Student: The target is L-2-amino-thiazoline-4-carboxylic acid hydrolase from Streptomyces, possibly just one domain.

Target sequence: MTDSHTQPEMSAEAKAEMWKAMYFRAQAGMERYMVSHYGYGAIDEWIDFSAEATAKQSDRYKTEGALPFTQNLSRILGDCWGSDVTVREASVEESRVDIDNCGILSYRQGAAKLGIELTFDDPCREYCTKLQSSIAAKQDLSATFELKPGGCSWCFTRNAESPSEAS

Starting nanobody: QVQLVESGGGLVQAGDSLRLSCAASGLTFSDYDMGWFRQAPGREREFVASISPSGTRTYGTDSVKGRFAISRDNAKNTMYLQMNSLKPEDTAVYYCAAIKWYFWFFFDRYWGQGTQVTVSS

Backbone model:
Amino acid sequence: MTDSHTQPEMSAEAKAEMWKAMYFRAQAGMERYMVSHYGYGAIDEWIDFSAEATAKQSDRYKTEGALPFTQNLSRILGDCWGSDVTVREASVEESRVDIDNCGILSYRQGAAKLGIELTFDDPCREYCTKLQSSIAAKQDLSATFELKPGGCSWCFTRNAESPSEAS
Amino acid sequence: QVQLVESGGGLVQAGDSLRLSCAASGLTFSDYDMGWFRQAPGREREFVASISPSGTRTYGTDSVKGRFAISRDNAKNTMYLQMNSLKPEDTAVYYCAAIKWYFWFFFDRYWGQGTQVTVSS
């Protein structure tokens, strides 16, 4: 007999964790399907398609150069995913961000406990850095990164253009 | 209709302190990231500091870290920037920004009119 008085209503925080888990499981499943049926080339095409869609969403801020990347990393990776984000530089010309204790990596490390089979042995090199670099390129930015245990560092720089207006 | 009104700017000497305020209306303040940006003459706008909706996470660039402190009072719909140990290179128009996130790389951002901060040597 189910008794509603013995199970408290799910908190906003618990609901958020459940949605993250459902989102992650769906993404992991699609990645495995693509690789098992079409090979790793399909992943690269998917990354490019996803980057195009994402870049389109930020087109209205394109004249702000590297700034949207700083804001996106600090808010989404920091607040939503629980990473330790340090902003080193943040201007139209340059964004430099350090990420420690990456929340996405932590979530992937727990995936086996959730029954989720993962496609990538090295998700940072095989997926995340490719995606971020592709989005940056589609917004006319150069992107460089360094990987480290549990995290990464990024530098996004607005590509050089004719200087007649900027100087 | 979102409105952000900065105040507290002025002319000060190097080493002085100044406190900026940003009063917000036309939005549910506690849902928004709030931030300070600045723009010096002839330069592009640059990020200074930001604070999460609950106030529990703050970010600031290396150039202002340890000197500037961002805070917010959600009951008063107001964000603050405490600027200490001011330097001539801090001279700029300071803009308040409110940012509403929808998902990855998709957000709305609203700007205030700006307030002038001038630091003389």

Where is the site?

Tutor: Mostly on helices and loops between target residues 54 and 79, and along strands around 85 to 91. Numbering is sequential in each chain, not an antibody scheme. All structures and outcomes here are computed, not measured.

Student: In the nanobody's CDR3, Arg109 forms a salt bridge with target Glu64 and a hydrogen bond with Gln71. What would you expect from arginine 109 to asparagine?

Tutor: Much weaker predicted binding, with no reliable pose. Short, neutral asparagine probably cannot replace the charge pair.

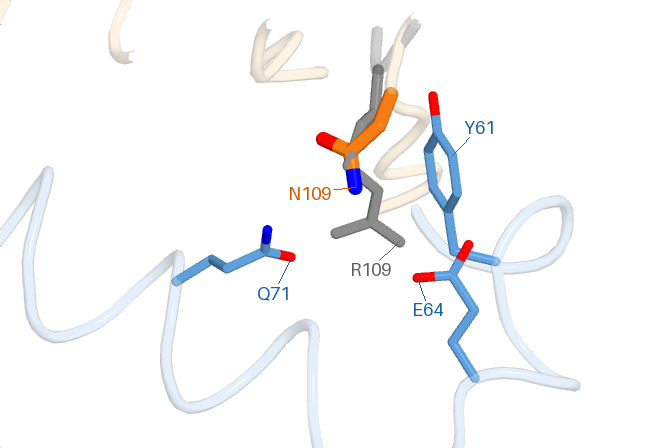
Arginine 109 to asparagine, overlaid on the earlier pose near Tyr61, Glu64 and Gln71, with the old side chain gray, the new orange and target residues blue. Dashes in these pictures mark polar contacts in a single prediction; the discussion ignores those that don't recur across predictions.

Student: Arg57 in CDR2 pairs with target Asp79 and hydrogen-bonds to Gly78's backbone. Claim: arginine 57 to tryptophan makes a better binder. Agree?

Tutor: Disagree; it is predicted to bind worse. Its placement is uncertain, but losing the positive charge beside Asp79 is a likely cost.

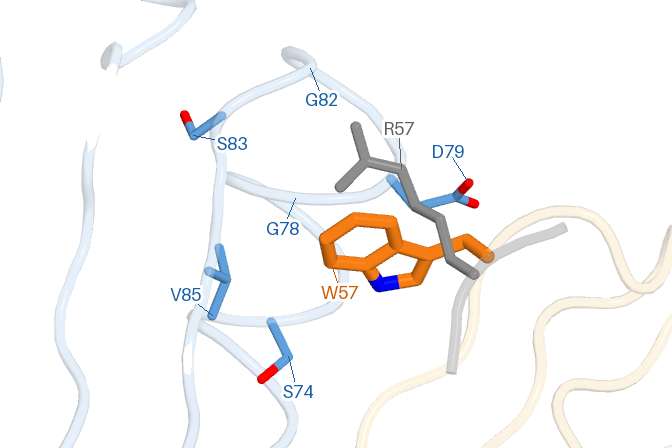
Arginine 57 to tryptophan, near target Gly78 and Asp79.

Student: Thr56 in CDR2 has no consistent target contact. Does threonine 56 to serine strengthen binding?

Tutor: No, predicted binding gets weaker, and the pose becomes uncertain. Contacts don't explain this one.

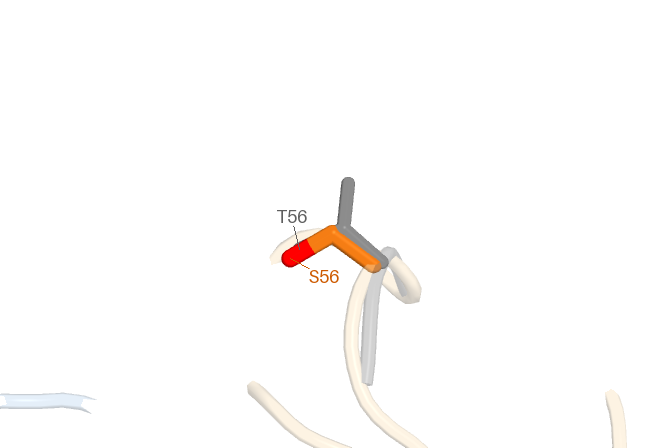
Threonine 56 to serine, overlaid on the earlier pose, with no target residue close enough to draw.

Student: Tyr59 in CDR2 rests against target Ser74 and Val85 and hydrogen-bonds to Ser74's backbone. What should tyrosine 59 to phenylalanine do?

Tutor: Weaken binding, by the prediction. No dependable pose emerges, but only the hydroxyl is removed, so its hydrogen bonding probably matters.

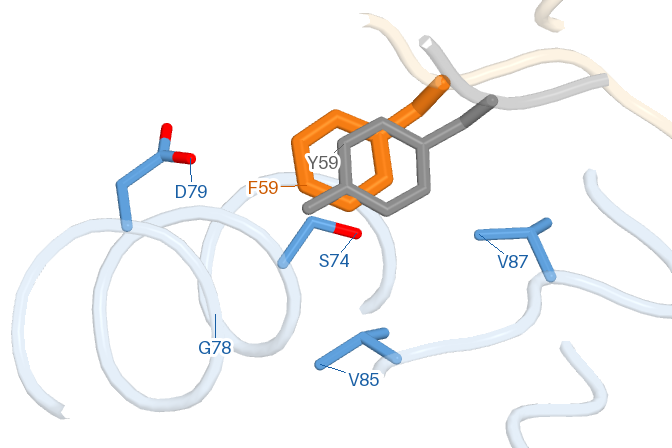
Tyrosine 59 to phenylalanine, near target Ser74, Asp79 and Val85.

Student: Phe106 in CDR3 lies against target Arg60. I claim phenylalanine 106 to tryptophan improves binding. Agree?

Tutor: Disagree; computed binding is worse, without a settled pose. The larger ring may be hard to accommodate.

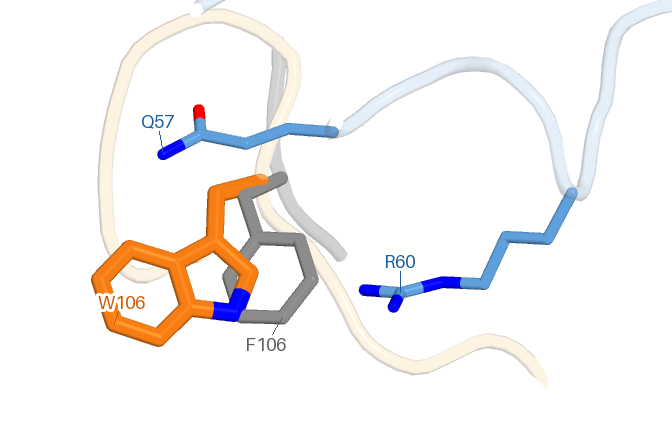
Phenylalanine 106 to tryptophan, near target Gln57 and Arg60.

Student: Next door, Phe107 leans on target Tyr61 and hydrogen-bonds to it through its own backbone. Does phenylalanine 107 to leucine help?

Tutor: No, modelled binding weakens, and the arrangement is unclear. Leucine is still hydrophobic, but may fit Tyr61 less well than a flat ring.

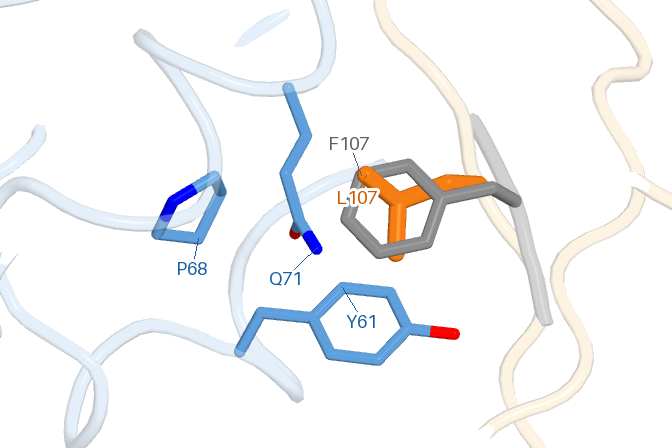
Phenylalanine 107 to leucine, near target Tyr61, Pro68 and Gln71.

Student: Pro53 in CDR2 sits against target Arg75. What do you expect from proline 53 to asparagine?

Tutor: Stronger predicted binding, so this becomes the current lead. Asn53 only grazes Arg75, so contacts explain little. A polar amide may suit that charged neighbour, or removing proline may relax the loop.

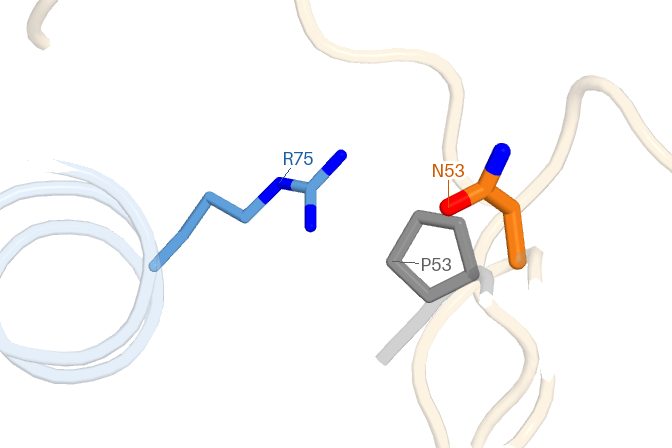
Proline 53 to asparagine, beside target Arg75.

Student: Ile99 in CDR3 just brushes target Gln71. Claim: isoleucine 99 to valine beats the current lead. Agree?

Tutor: Disagree; it is expected to bind worse. Val99 has no lasting target contact, and the binder's Phe106 loses its contact with target Arg60. Isoleucine's extra carbon may help support the loop.

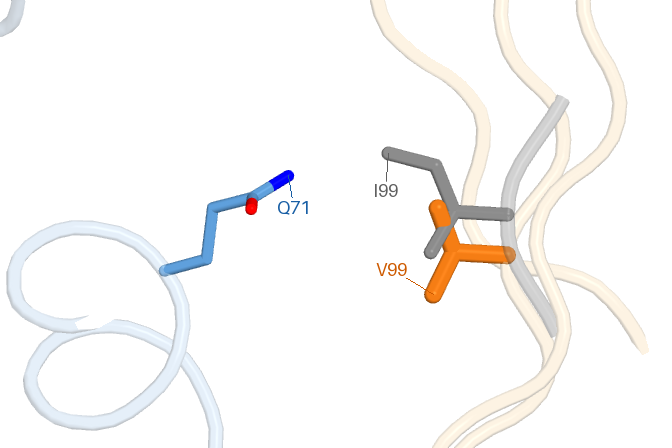
Isoleucine 99 to valine, near target Gln71.

Student: Ser52 in CDR2 lightly touches target Arg75 and Asp79. Does serine 52 to lysine strengthen binding?

Tutor: No, predicted binding gets far weaker, with no trustworthy pose. Lysine could in principle pair with Asp79, but may instead crowd the spot and repel Arg75.

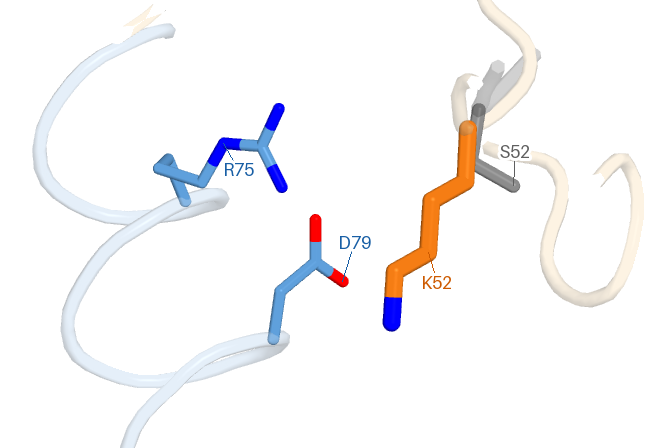
Serine 52 to lysine, near target Arg75 and Asp79.

Student: Back to Phe106, against target Arg60. What would phenylalanine 106 to asparagine do?

Tutor: Strengthen predicted binding; it joins Asn53 in the current lead. Asn106 contacts and hydrogen-bonds to target Gln57, while the binder's Phe107 gains a backbone hydrogen bond to Arg60. Considering tryptophan's result too, this spot seems to prefer a small polar group to bulk.

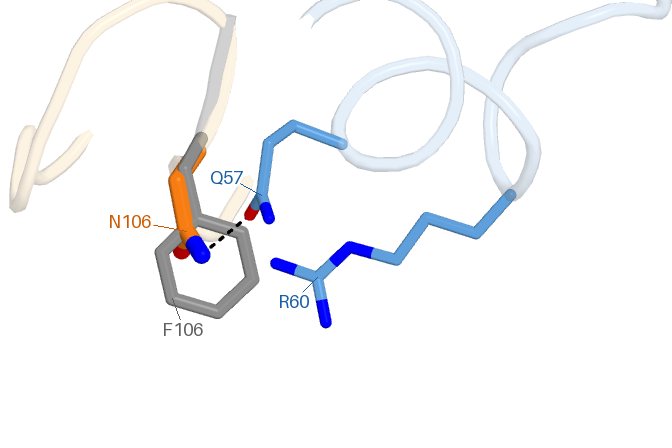
Phenylalanine 106 to asparagine, near target Gln57 and Arg60.

Student: Phe105 in CDR3 nestles among target Thr54, Gln57, Ser58, Phe69, Asn72 and Ile135, its backbone hydrogen-bonding to Asn72. Claim: phenylalanine 105 to serine binds better. Agree?

Tutor: Disagree; it is predicted to bind far worse. The pose is unresolved, but serine would presumably leave that pocket largely empty.

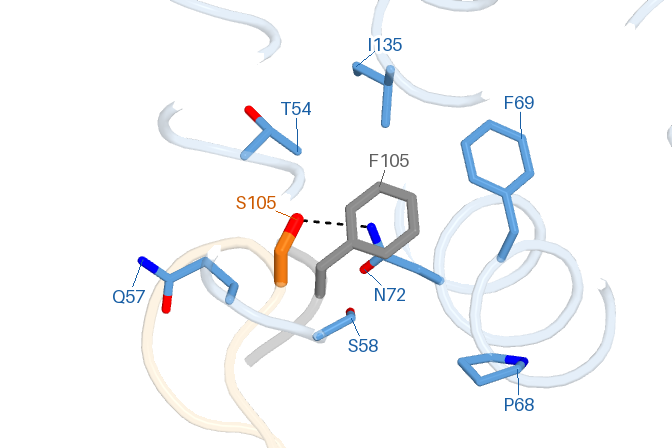
Phenylalanine 105 to serine, among target Thr54, Phe69, Asn72 and Ile135.

Student: In the same pocket, does phenylalanine 105 to tyrosine strengthen binding?

Tutor: Yes, computed binding improves, and the current lead takes on Tyr105. It gives up contact with target Gln57 and Ser58 but keeps the rest, adding hydrogen bonds to Asn72 and Gln132. The ring probably fills the pocket while the hydroxyl satisfies its polar groups.

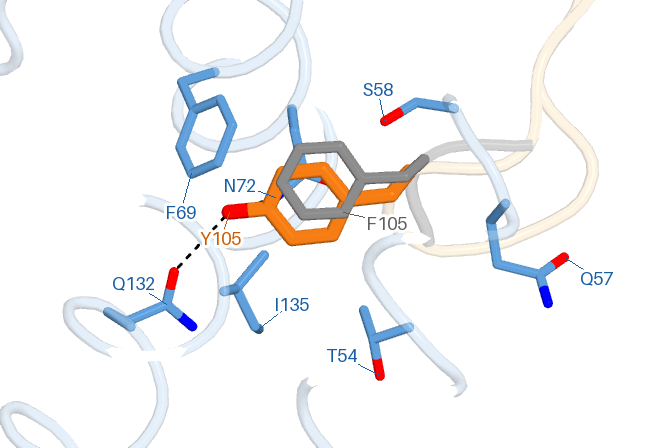
Phenylalanine 105 to tyrosine, among target Phe69, Asn72, Gln132 and Ile135.

Student: With Tyr105 making those contacts, what would you expect from tyrosine 105 to glutamine?

Tutor: A large predicted weakening. Gln105 still touches target Thr54 and Asn72 and gains a backbone hydrogen bond to Ser58, but loses Phe69, Ile135 and tyrosine's hydrogen bonds. Framework contacts go too, including the binder's Arg45 backbone bond to target Val92. Polarity without the ring seems insufficient.

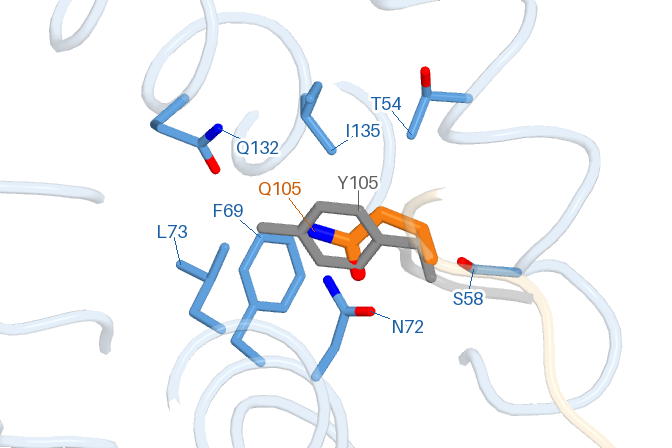
Tyrosine 105 to glutamine, among target Thr54, Ser58, Phe69 and Asn72.

Student: Phe107 now lies against target Tyr61 and Pro68, with backbone hydrogen bonds to Arg60 and Tyr61. Claim: phenylalanine 107 to valine improves on the current lead. Agree?

Tutor: Disagree; modelled binding is much worse, and no convincing pose appears. Like leucine, valine probably cannot replace the ring's broad surface.

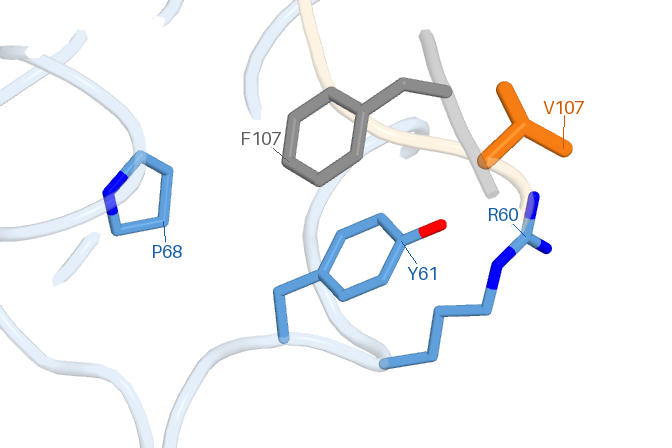
Phenylalanine 107 to valine, near target Arg60, Tyr61 and Pro68.

Student: Arg109 still pairs with target Glu64, and now touches Tyr61 and makes a backbone hydrogen bond to it. Does arginine 109 to histidine strengthen binding?

Tutor: No, predicted binding gets far weaker, and the pose is doubtful. Histidine is shorter and mostly neutral, so, like asparagine, it probably forfeits the salt bridge.

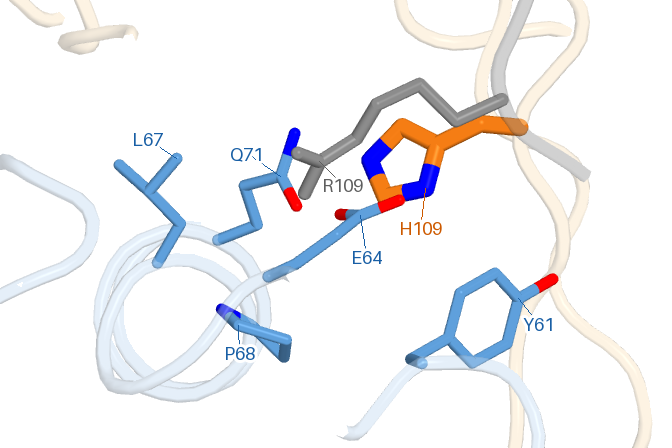
Arginine 109 to histidine, near target Tyr61, Glu64 and Gln71.

Student: Which design is best overall?

Tutor: The one combining proline 53 to asparagine, phenylalanine 106 to asparagine and phenylalanine 105 to tyrosine. It is predicted to bind far better than the start, with moderate confidence in the interface, where Asn53 now hydrogen-bonds to target Arg75.

Final sequence: QVQLVESGGGLVQAGDSLRLSCAASGLTFSDYDMGWFRQAPGREREFVASISNSGTRTYGTDSVKGRFAISRDNAKNTMYLQMNSLKPEDTAVYYCAAIKWYFWYNFDRYWGQGTQVTVSS

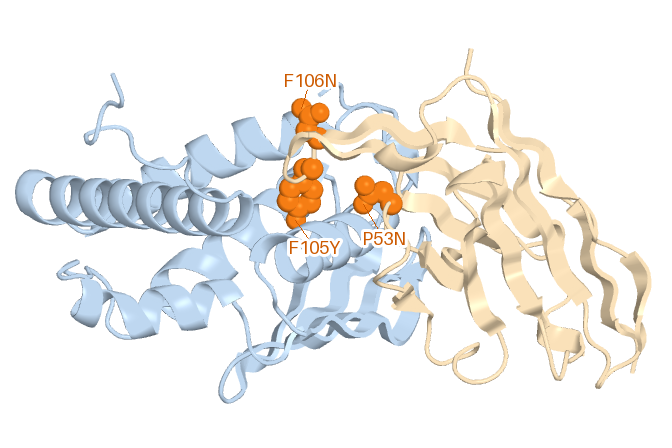
The whole final complex, with the target pale blue, the binder pale orange and the changed side chains as orange spheres.

Student: So what does this target want from a binder?

Tutor: In CDR3, the predictions favor an aromatic at 105, best of those tried being tyrosine, for the pocket by target Phe69, Ile135 and Gln132. They also favor a small amide at 106 facing Gln57, phenylalanine at 107 against Tyr61, and arginine at 109 for Glu64.

In CDR2, they favor asparagine at 53 beside target Arg75, arginine at 57 for Asp79, and tyrosine at 59 with its hydroxyl. The binder's Asp33, Trp101 and framework residues Phe47 and Asp62 also hold the modelled interface, but were never varied.

The predictions argue against removing the rings at 105 or 107, the charges at 57 or 109, or adding bulk at 106 or a lysine at 52. Even trimming Thr56 or Ile99, which have little or no contact with the target, is predicted to cost binding.